Side-chain changes in an antibody Fv directed at a Bacillota acyltransferase

The target is an acyltransferase from Bacillota, possibly a single domain of it, with the sequence: MGVVSKIIDRVARRNPIEYARKLGVKVGNECRFTGNPGWGSEPWLIQIGNHVLLSSDIKFITHDAATFLFRDTEAYKNVFKFAPIVIQDNCFIGMRATILPGVEIGLNSIVAAGSVVTRSVPPGEVWGDCPKTRII

The starting Fv, numbered sequentially along each of its heavy and light chains, is: VH: EVQLVQSGAEVKKPGESLKISCKGSGYDFDDYAIGWVRQMPGKGLEWMGMIFPIKSKTYYSEKFKVQVTISADKSISTAYLQWSSLKASDTAMYYCARSEISEGRSADYWGQGTLVTVSS VL: DIVMTQTPLSLSVTPGQPASISCRSSQSVSFSSLFNYLHWYLQKPGQSPQLLIYEVSNRFSGVPDRFSGSGSGTDFTLKISRVEAEDVGVYYCMQSFIIPVTFGQGTKVEIK

Co-folded model of the target and the binder:
Amino acid sequence: MGVVSKIIDRVARRNPIEYARKLGVKVGNECRFTGNPGWGSEPWLIQIGNHVLLSSDIKFITHDAATFLFRDTEAYKNVFKFAPIVIQDNCFIGMRATILPGVEIGLNSIVAAGSVVTRSVPPGEVWGDCPKTRII
Amino acid sequence: EVQLVQSGAEVKKPGESLKISCKGSGYDFDDYAIGWVRQMPGKGLEWMGMIFPIKSKTYYSEKFKVQVTISADKSISTAYLQWSSLKASDTAMYYCARSEISEGRSADYWGQGTLVTVSS
Amino acid sequence: DIVMTQTPLSLSVTPGQPASISCRSSQSVSFSSLFNYLHWYLQKPGQSPQLLIYEVSNRFSGVPDRFSGSGSGTDFTLKISRVEAEDVGVYYCMQSFIIPVTFGQGTKVEIK
Repeated sequence: MGVVSKIIDRVARRNPIEYARKLGVKVGNECRFTGNPGWGSEPWLIQIGNHVLLSSDIKFITHDAATFLFRDTEAYKNVFKFAPIVIQDNCFIGMRATILPGVEIGLNSIVAAGSVVTRSVPPGEVWGDCPKTRII
Repeated sequence: EVQLVQSGAEVKKPGESLKISCKGSGYDFDDYAIGWVRQMPGKGLEWMGMIFPIKSKTYYSEKFKVQVTISADKSISTAYLQWSSLKASDTAMYYCARSEISEGRSADYWGQGTLVTVSS
Repeated sequence: DIVMTQTPLSLSVTPGQPASISCRSSQSVSFSSLFNYLHWYLQKPGQSPQLLIYEVSNRFSGVPDRFSGSGSGTDFTLKISRVEAEDVGVYYCMQSFIIPVTFGQGTKVEIK
């Protein structure tokens, strides 16, 4: 592929919502992405609702690589967990957040910057998943 | 109307290269993936891989990953399936099909098929 | 890989009678109204496959209403309320949830 093809791809990325839709992400209306999220290997498993703001450096993980450390056992060899991800309407996702497989972020929710979202977020919640602190 | 038109039947010898085509019309080529499906004589359907028009992103079945190359030329709305060295076991009918890129990813419209015969 | 298992593999039906085809996946391919990755195809003799039912239960454009799909999770069914001569061919289920996309073995439907 030549330089022209690379330029065309870069221009397509300047409209991050259209870019996501062309990768297979279902994106609702009146959304704003302040960067290009990392959609992972299975973008078609991701749905973004209406009025969702995705901040910069968001990462979606559609299959769980957490078992990688244990794959050398017979029980976990070649095991991957795949699951859809949903962000419901009127959500704000803070910069550098990571959303794991099977997570649904409920209506009107806020995910704090830098969070790793390991479980679904009930509607109207502010999620700050810092493993060392807030669970107490 | 949506149509996928494939290149004509091919008769080849083992070791020869081949590139078959699938031209889409009646829709925006960038909005759909193109998948390739093999049907060996008297057998069922086998998904080989697909190409997303954006960035020419390709996915392969592991079985076919080293055997074929899938590509596309968006400027003429055409996808390709290519072998560098055919084997007699590549004798089959090959279909292209367009798939929704978003939710569901059904293969909604199919080409007419390209019969590839590889014999010594 | 997700294995798709169809039953029966062959079906001989008297015209006008119902037919039912089962498809079972080795893991879930339908989760909710939003995430349905199970589809049904018909390949008539000498023809390309054609989409019948997408996302478990939606009839594709031009497909007669005698065809219906149902199911969830790992268990899916295609029903033909009254089989007609033009319905002969091989029926396949397909999952598009993960790569590689996989088909069932096919169910050959014939008229008695």

All structures and outcomes here come from computational prediction, and none is measured in an assay.

The first candidate changes heavy glycine 104 to serine and light isoleucine 99 to valine. The glycine has no consistent contact, while the isoleucine rests against target Trp44. Weaker binding than that of the starting design is computed for this pair, and it is set aside. The candidate cannot be placed reliably on the target, so no contacts explain the loss.

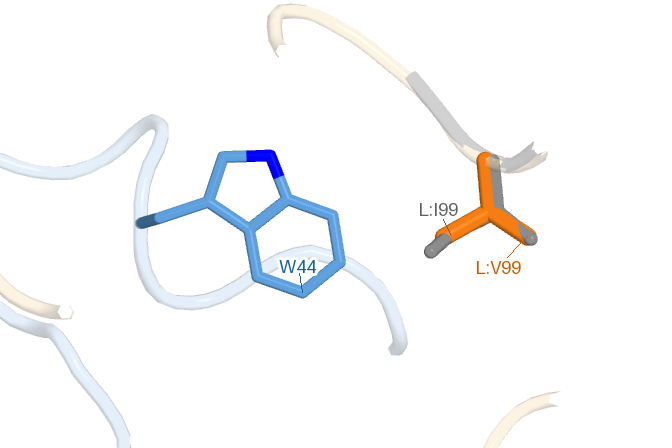
Light isoleucine 99 to valine, overlaid on the earlier pose near target Trp44, with the old side chain gray, the new one orange and the target blue. These views use one predicted model apiece and draw its polar contacts as dashes; the text counts only contacts that most of the models share.

Again from the starting design, heavy lysine 55 changes to leucine and light isoleucine 98 to glutamine. The lysine lies against target Tyr19, near the like charge of Arg13, and the isoleucine touches target Phe82. The predicted effect on binding is strongly negative, and the pair is not adopted. No dependable bound structure emerges, leaving the cause unclear.

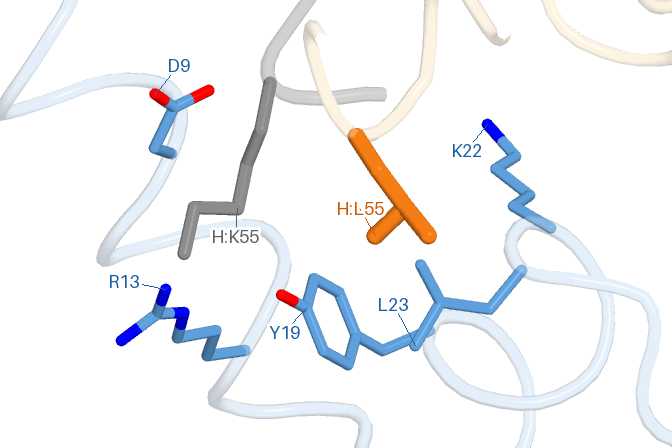
Heavy lysine 55 to leucine, overlaid on the earlier pose, with target Asp9, Arg13, Tyr19, Lys22 and Leu23.

The next candidate changes heavy arginine 105 to leucine and light tyrosine 37 to isoleucine. The arginine leans on target Trp44, while the tyrosine hydrogen-bonds to that residue's backbone and touches target Leu45. Introducing both changes greatly lowers the predicted affinity, so the starting design stands. The new contacts are uncertain. Isoleucine may lack the reach of the tyrosine ring, although its effect is not isolated.

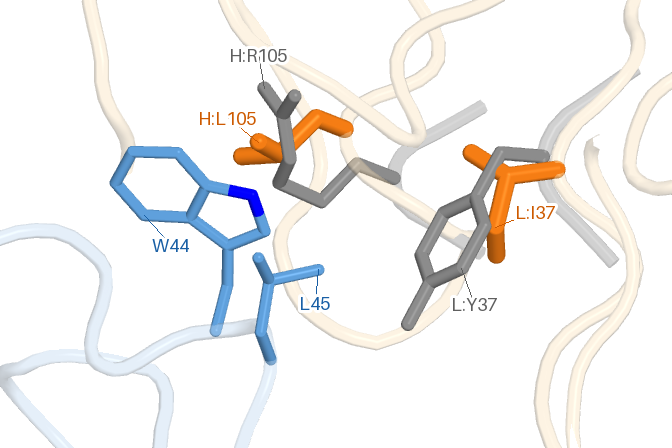
Light tyrosine 37 to isoleucine and heavy arginine 105 to leucine, with target Trp44 and Leu45.

Light phenylalanine 35 to valine is paired with light isoleucine 99 to tyrosine. The phenylalanine covers target Gln47, Pro84 and Val86, and the isoleucine meets target Trp44. One would expect this candidate to bind far more weakly than the best design so far, which is retained. Its placement is unresolved, but valine may be too small to cover the same patch, or tyrosine may crowd its surroundings.

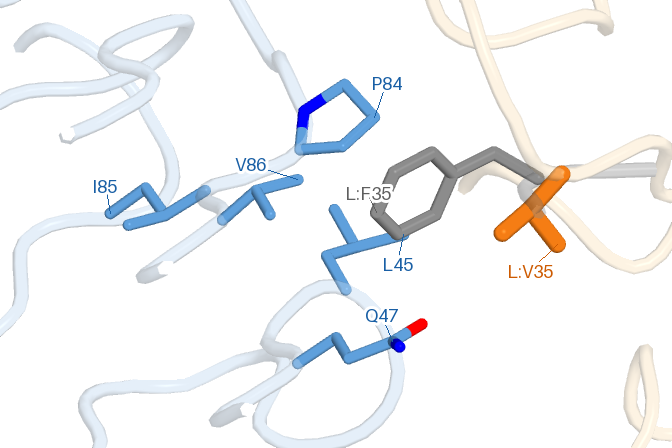
Light phenylalanine 35 to valine, overlaid on the earlier pose, with target Leu45, Gln47, Pro84, Ile85 and Val86.

Another candidate changes light tyrosine 37 to tryptophan and light serine 96 to glycine. The tyrosine engages target Leu45 and the Trp44 backbone, whereas the serine only grazes Trp44. Modelled binding deteriorates sharply, and neither change is kept. Without a trustworthy pose, one can only suggest that the larger ring fits poorly or that glycine loosens CDR-L3.

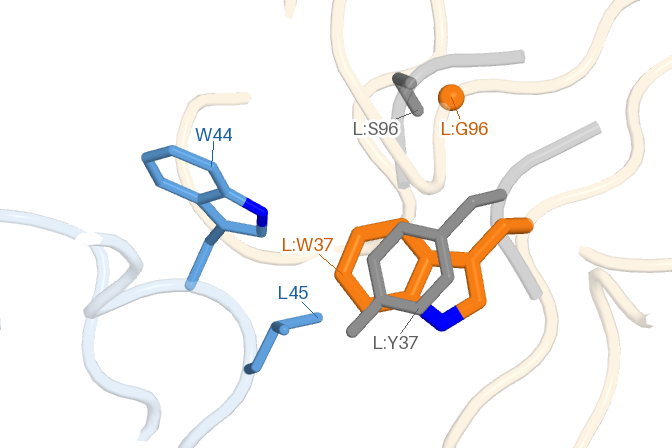
Light tyrosine 37 to tryptophan and light serine 96 to glycine, with target Trp44 and Leu45.

Within CDR-L3, light phenylalanine 97 changes to isoleucine and light isoleucine 98 to phenylalanine. Light Phe97 touches target Leu45, Phe82 and Pro84 and makes a backbone hydrogen bond to Trp44, while light Ile98 touches target Phe82. The computed result is weaker binding, and the starting design stays. The model settles on no clear pose, but because the swap preserves composition, the position of each hydrophobic shape seems to matter.

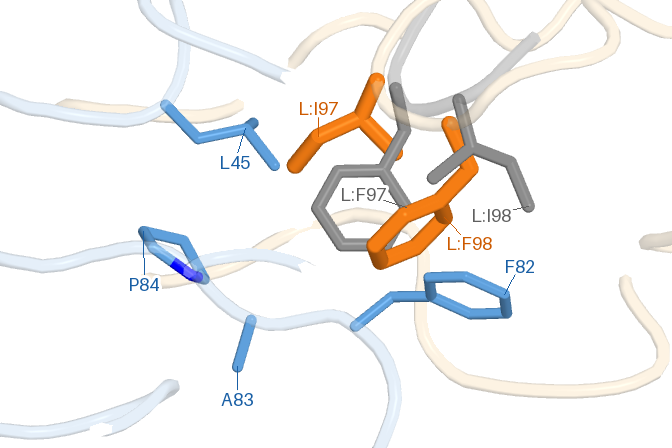
Light phenylalanine 97 to isoleucine and light isoleucine 98 to phenylalanine, with target Leu45, Phe82, Ala83 and Pro84.

Heavy tyrosine 59 to leucine and heavy arginine 105 to isoleucine replace side chains that both lie against target Trp44. Their joint effect on predicted binding is strongly negative, and both are dropped. The new contacts cannot be assigned. Poorer packing around the tryptophan is plausible, with either change a possible cause.

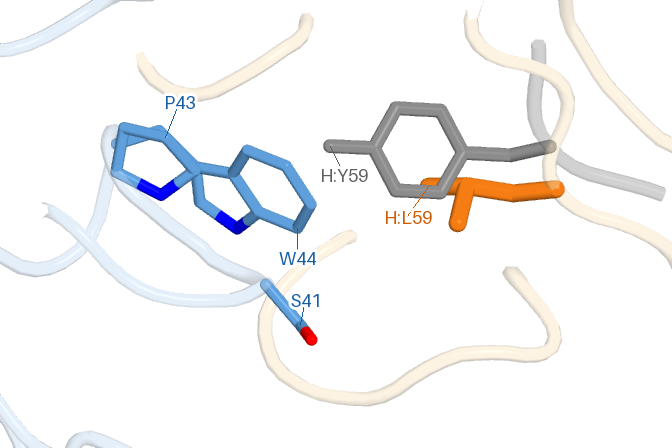
Heavy tyrosine 59 to leucine, with target Ser41, Pro43 and Trp44.

The following candidate changes heavy isoleucine 101 to valine and light serine 96 to tyrosine. The isoleucine sits against target Lys22 and Gly24, and the serine just brushes target Trp44. Introducing the pair lowers the modelled affinity, so the starting design remains the best so far. The bound geometry is uncertain and cannot distinguish lost reach in CDR-H3 from added bulk in CDR-L3.

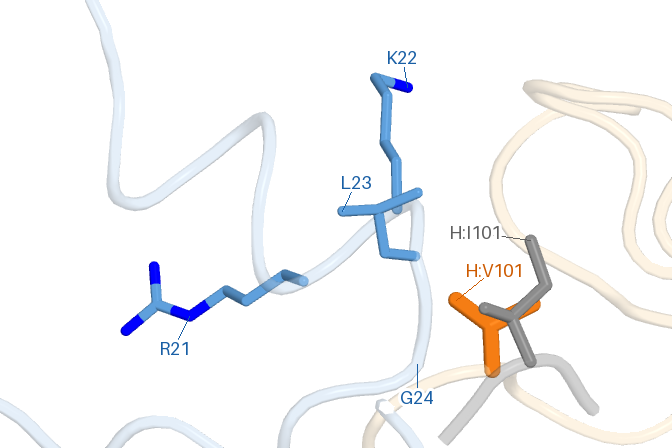
Heavy isoleucine 101 to valine, with target Arg21, Lys22, Leu23 and Gly24.

Heavy lysine 55 to leucine is next combined with heavy arginine 105 to leucine. The lysine touches target Tyr19 close to Arg13, and the arginine touches target Trp44. One would expect this candidate to bind more tightly, and it becomes the best design so far. Heavy Leu55 contacts target Asp9 and Tyr19, heavy Leu105 keeps the contact with target Trp44, and light Tyr37 now packs there too. Relief of charge repulsion and a more hydrophobic setting for the tryptophan may both help. Each leucine appears earlier in a candidate predicted to be much weaker, so the accompanying change evidently matters.

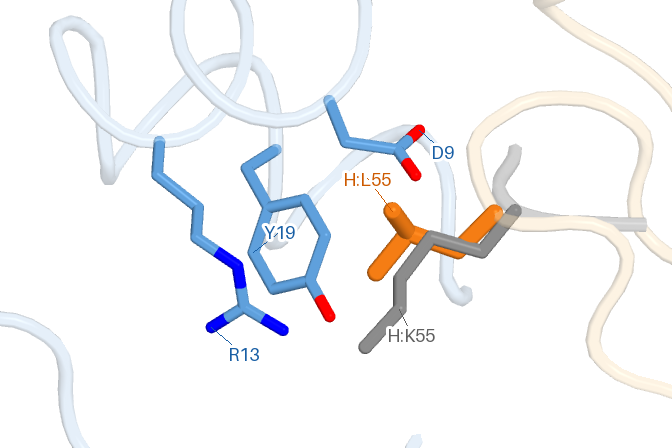
Heavy lysine 55 to leucine, with target Asp9, Arg13 and Tyr19.

On this background, heavy isoleucine 101 and light phenylalanine 35 both change to arginine. The isoleucine adjoins target Lys22 and Gly24, and the phenylalanine spans target Gln47, Pro84 and Val86. Much weaker binding is computed, and the arginines are discarded. No reliable complex is obtained, but a charged group would probably suit the nonpolar proline and valine poorly.

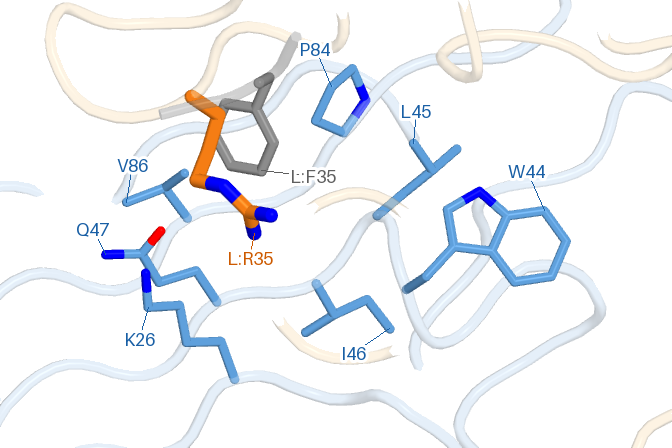
Light phenylalanine 35 to arginine, with target residues including Lys26, Gln47, Pro84 and Val86.

The next candidate changes heavy serine 102 to glutamine and light isoleucine 98 to glutamine. The serine has no stable partner on the target, and the isoleucine touches target Phe82. The predicted effect on binding is positive, and both changes are carried forward. Heavy Gln102 hydrogen-bonds to the backbone of target Arg21 and Val25, and light Gln98 still rests on target Phe82, although heavy Leu55 leaves target Tyr19. The gain may come from the longer amide at heavy 102 reaching backbone groups that serine cannot, but that change is not tested alone.

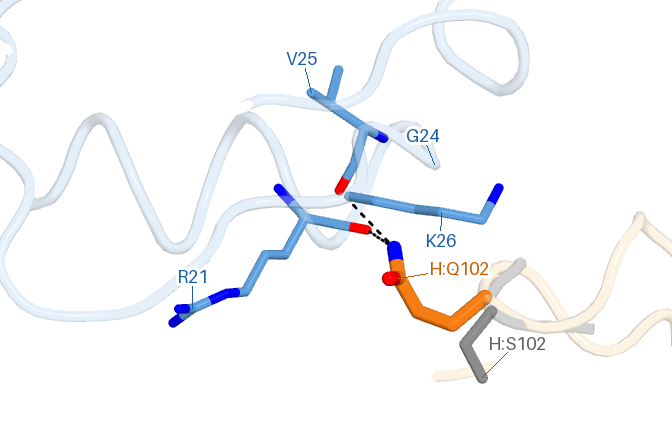
Heavy serine 102 to glutamine, with target Arg21, Gly24, Val25 and Lys26.

Heavy isoleucine 101 to lysine is then paired with light leucine 34 to asparagine. At this stage the isoleucine only skims target Arg21 through Gly24, and the leucine touches target Gln47. Introducing the pair raises the predicted affinity, and both are kept. Heavy Lys101 hydrogen-bonds to the backbone of target Lys22 and lies along Leu23 and Gly24. Light Asn34 touches and hydrogen-bonds to target Gln47, and its backbone bonds to target Lys26. Heavy Asp28 and Asp31 gain salt bridges to target Lys22, while heavy Leu55 leaves target Ile8 and takes over the contact with target Leu23 from heavy Phe52 and Ile54. Better polar pairing at either site or both is the likely reason.

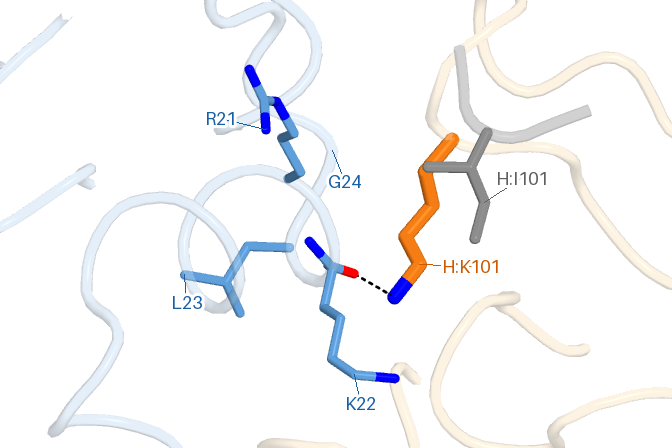
Heavy isoleucine 101 to lysine, with target Arg21, Lys22, Leu23 and Gly24.

Another candidate changes heavy phenylalanine 52 to asparagine, heavy serine 99 to leucine, light serine 30 to threonine and light phenylalanine 97 to leucine. Heavy Phe52 touches target Trp44, light Phe97 covers target Leu45, Phe82, Ala83 and Pro84, and neither serine makes a lasting contact. Modelled binding improves, making this the best design so far. Heavy Asn52 hydrogen-bonds to the backbone of target Leu23, light Leu97 retains only target Pro84, and the other new residues make no consistent contact. Heavy Ile54, heavy Lys57 and light Phe31 gain contacts with target Leu23, Ser41 and Gly102, respectively. Light Tyr37 loses its bond and packing with target Trp44, and light Asn34 its bond to target Lys26. The new hydrogen bond and repacking may outweigh these losses, though no single change can be credited.

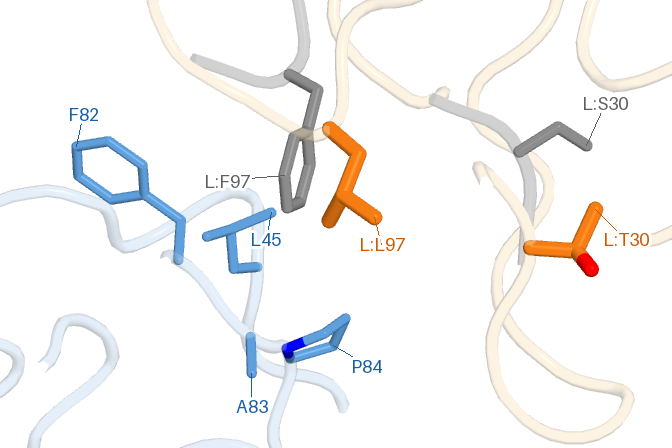
Light phenylalanine 97 to leucine and light serine 30 to threonine, with target Leu45, Phe82, Ala83 and Pro84.

Next, heavy aspartate 28 changes to glutamine and light isoleucine 99 to leucine. The aspartate forms a salt bridge with target Lys22, and the isoleucine now lies against target Phe82. One would expect this candidate to bind about as tightly as the best design so far, which stays in place. Heavy Gln28 has no regular contact, while light Leu99 still meets target Phe82. The salt bridge may be dispensable because heavy Asp31 also pairs with that lysine.

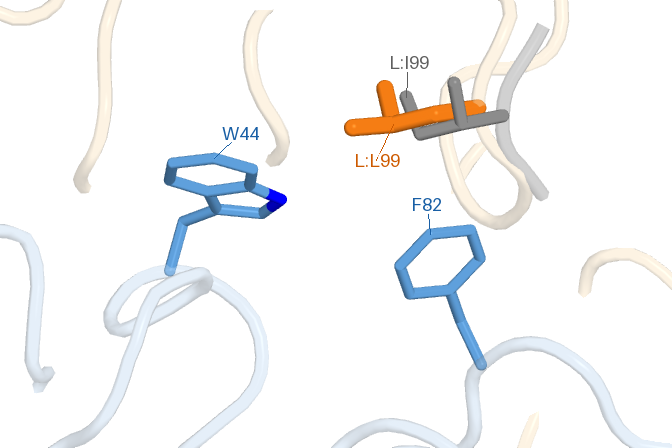
Light isoleucine 99 to leucine, with target Trp44 and Phe82.

Light glutamine 98 to isoleucine is combined with light isoleucine 99 to valine. Both old residues touch target Phe82, and the glutamine also hydrogen-bonds to its backbone. Predicted binding holds roughly steady, and the changes are not adopted. Light Ile98 contacts target Phe80, and light Val99 stays on target Phe82. Light Tyr37 regains its bond to the target Trp44 backbone but leaves Pro84, and heavy Gln102 loses a bond to the target Gly24 backbone. These gains and losses may cancel.

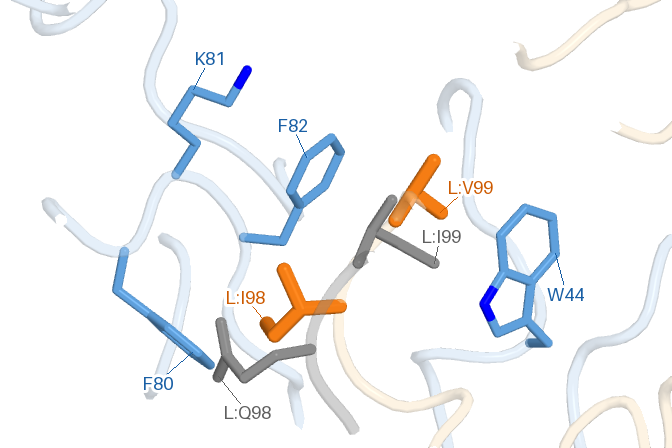
Light glutamine 98 to isoleucine and light isoleucine 99 to valine, with target Trp44, Phe80, Lys81 and Phe82.

The best design overall carries heavy Asn52, Leu55, Leu99, Lys101, Gln102 and Leu105, with light Thr30, Asn34, Leu97 and Gln98. Its interface is confidently modelled, and it is predicted to bind far more tightly than the starting design. Its sequence is: VH: EVQLVQSGAEVKKPGESLKISCKGSGYDFDDYAIGWVRQMPGKGLEWMGMINPILSKTYYSEKFKVQVTISADKSISTAYLQWSSLKASDTAMYYCARLEKQEGLSADYWGQGTLVTVSS VL: DIVMTQTPLSLSVTPGQPASISCRSSQSVTFSSNFNYLHWYLQKPGQSPQLLIYEVSNRFSGVPDRFSGSGSGTDFTLKISRVEAEDVGVYYCMQSLQIPVTFGQGTKVEIK

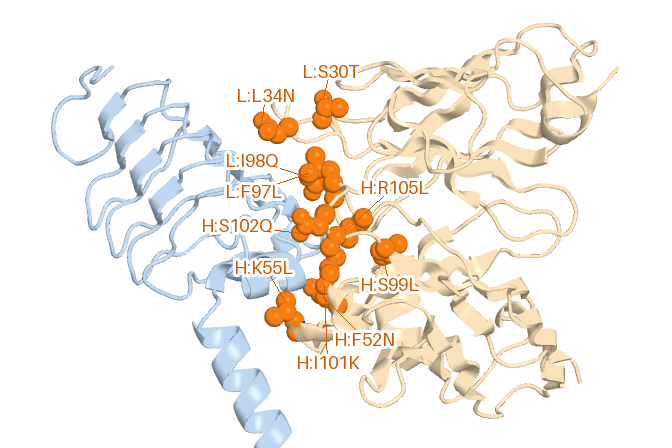
The whole final complex, with the target pale blue, the binder pale orange and side chains that differ from the start as orange spheres.

The predictions favor a binder that pairs hydrophobic packing with hydrogen bonds to the target's backbone. Around target Trp44, they favor uncharged packing residues, here heavy Met50, Tyr59 and Leu105. Along target Arg21 to Val25, they favor polar side chains that reach the backbone, namely heavy Asn52, Lys101 and Gln102, supported by aliphatic heavy Ile54 and Leu55 and an aspartate near target Lys22. Over target Leu45, Pro84 and Val86, they favor keeping the rings of light Phe35 and Tyr37, with the amide of light Asn34 bonding to target Gln47 and Gln88. Light 98 and 99, beside target Phe82, appear more permissive in the final design, accepting glutamine or isoleucine at the first and isoleucine, leucine or valine at the second.

The predictions argue against replacing light Phe35, light Tyr37 or heavy Tyr59, since every candidate that does so is computed to bind far more weakly, and they suggest avoiding positive charge near target Arg13. Because every change is made alongside others, these preferences are inferences that may depend on the rest of the design.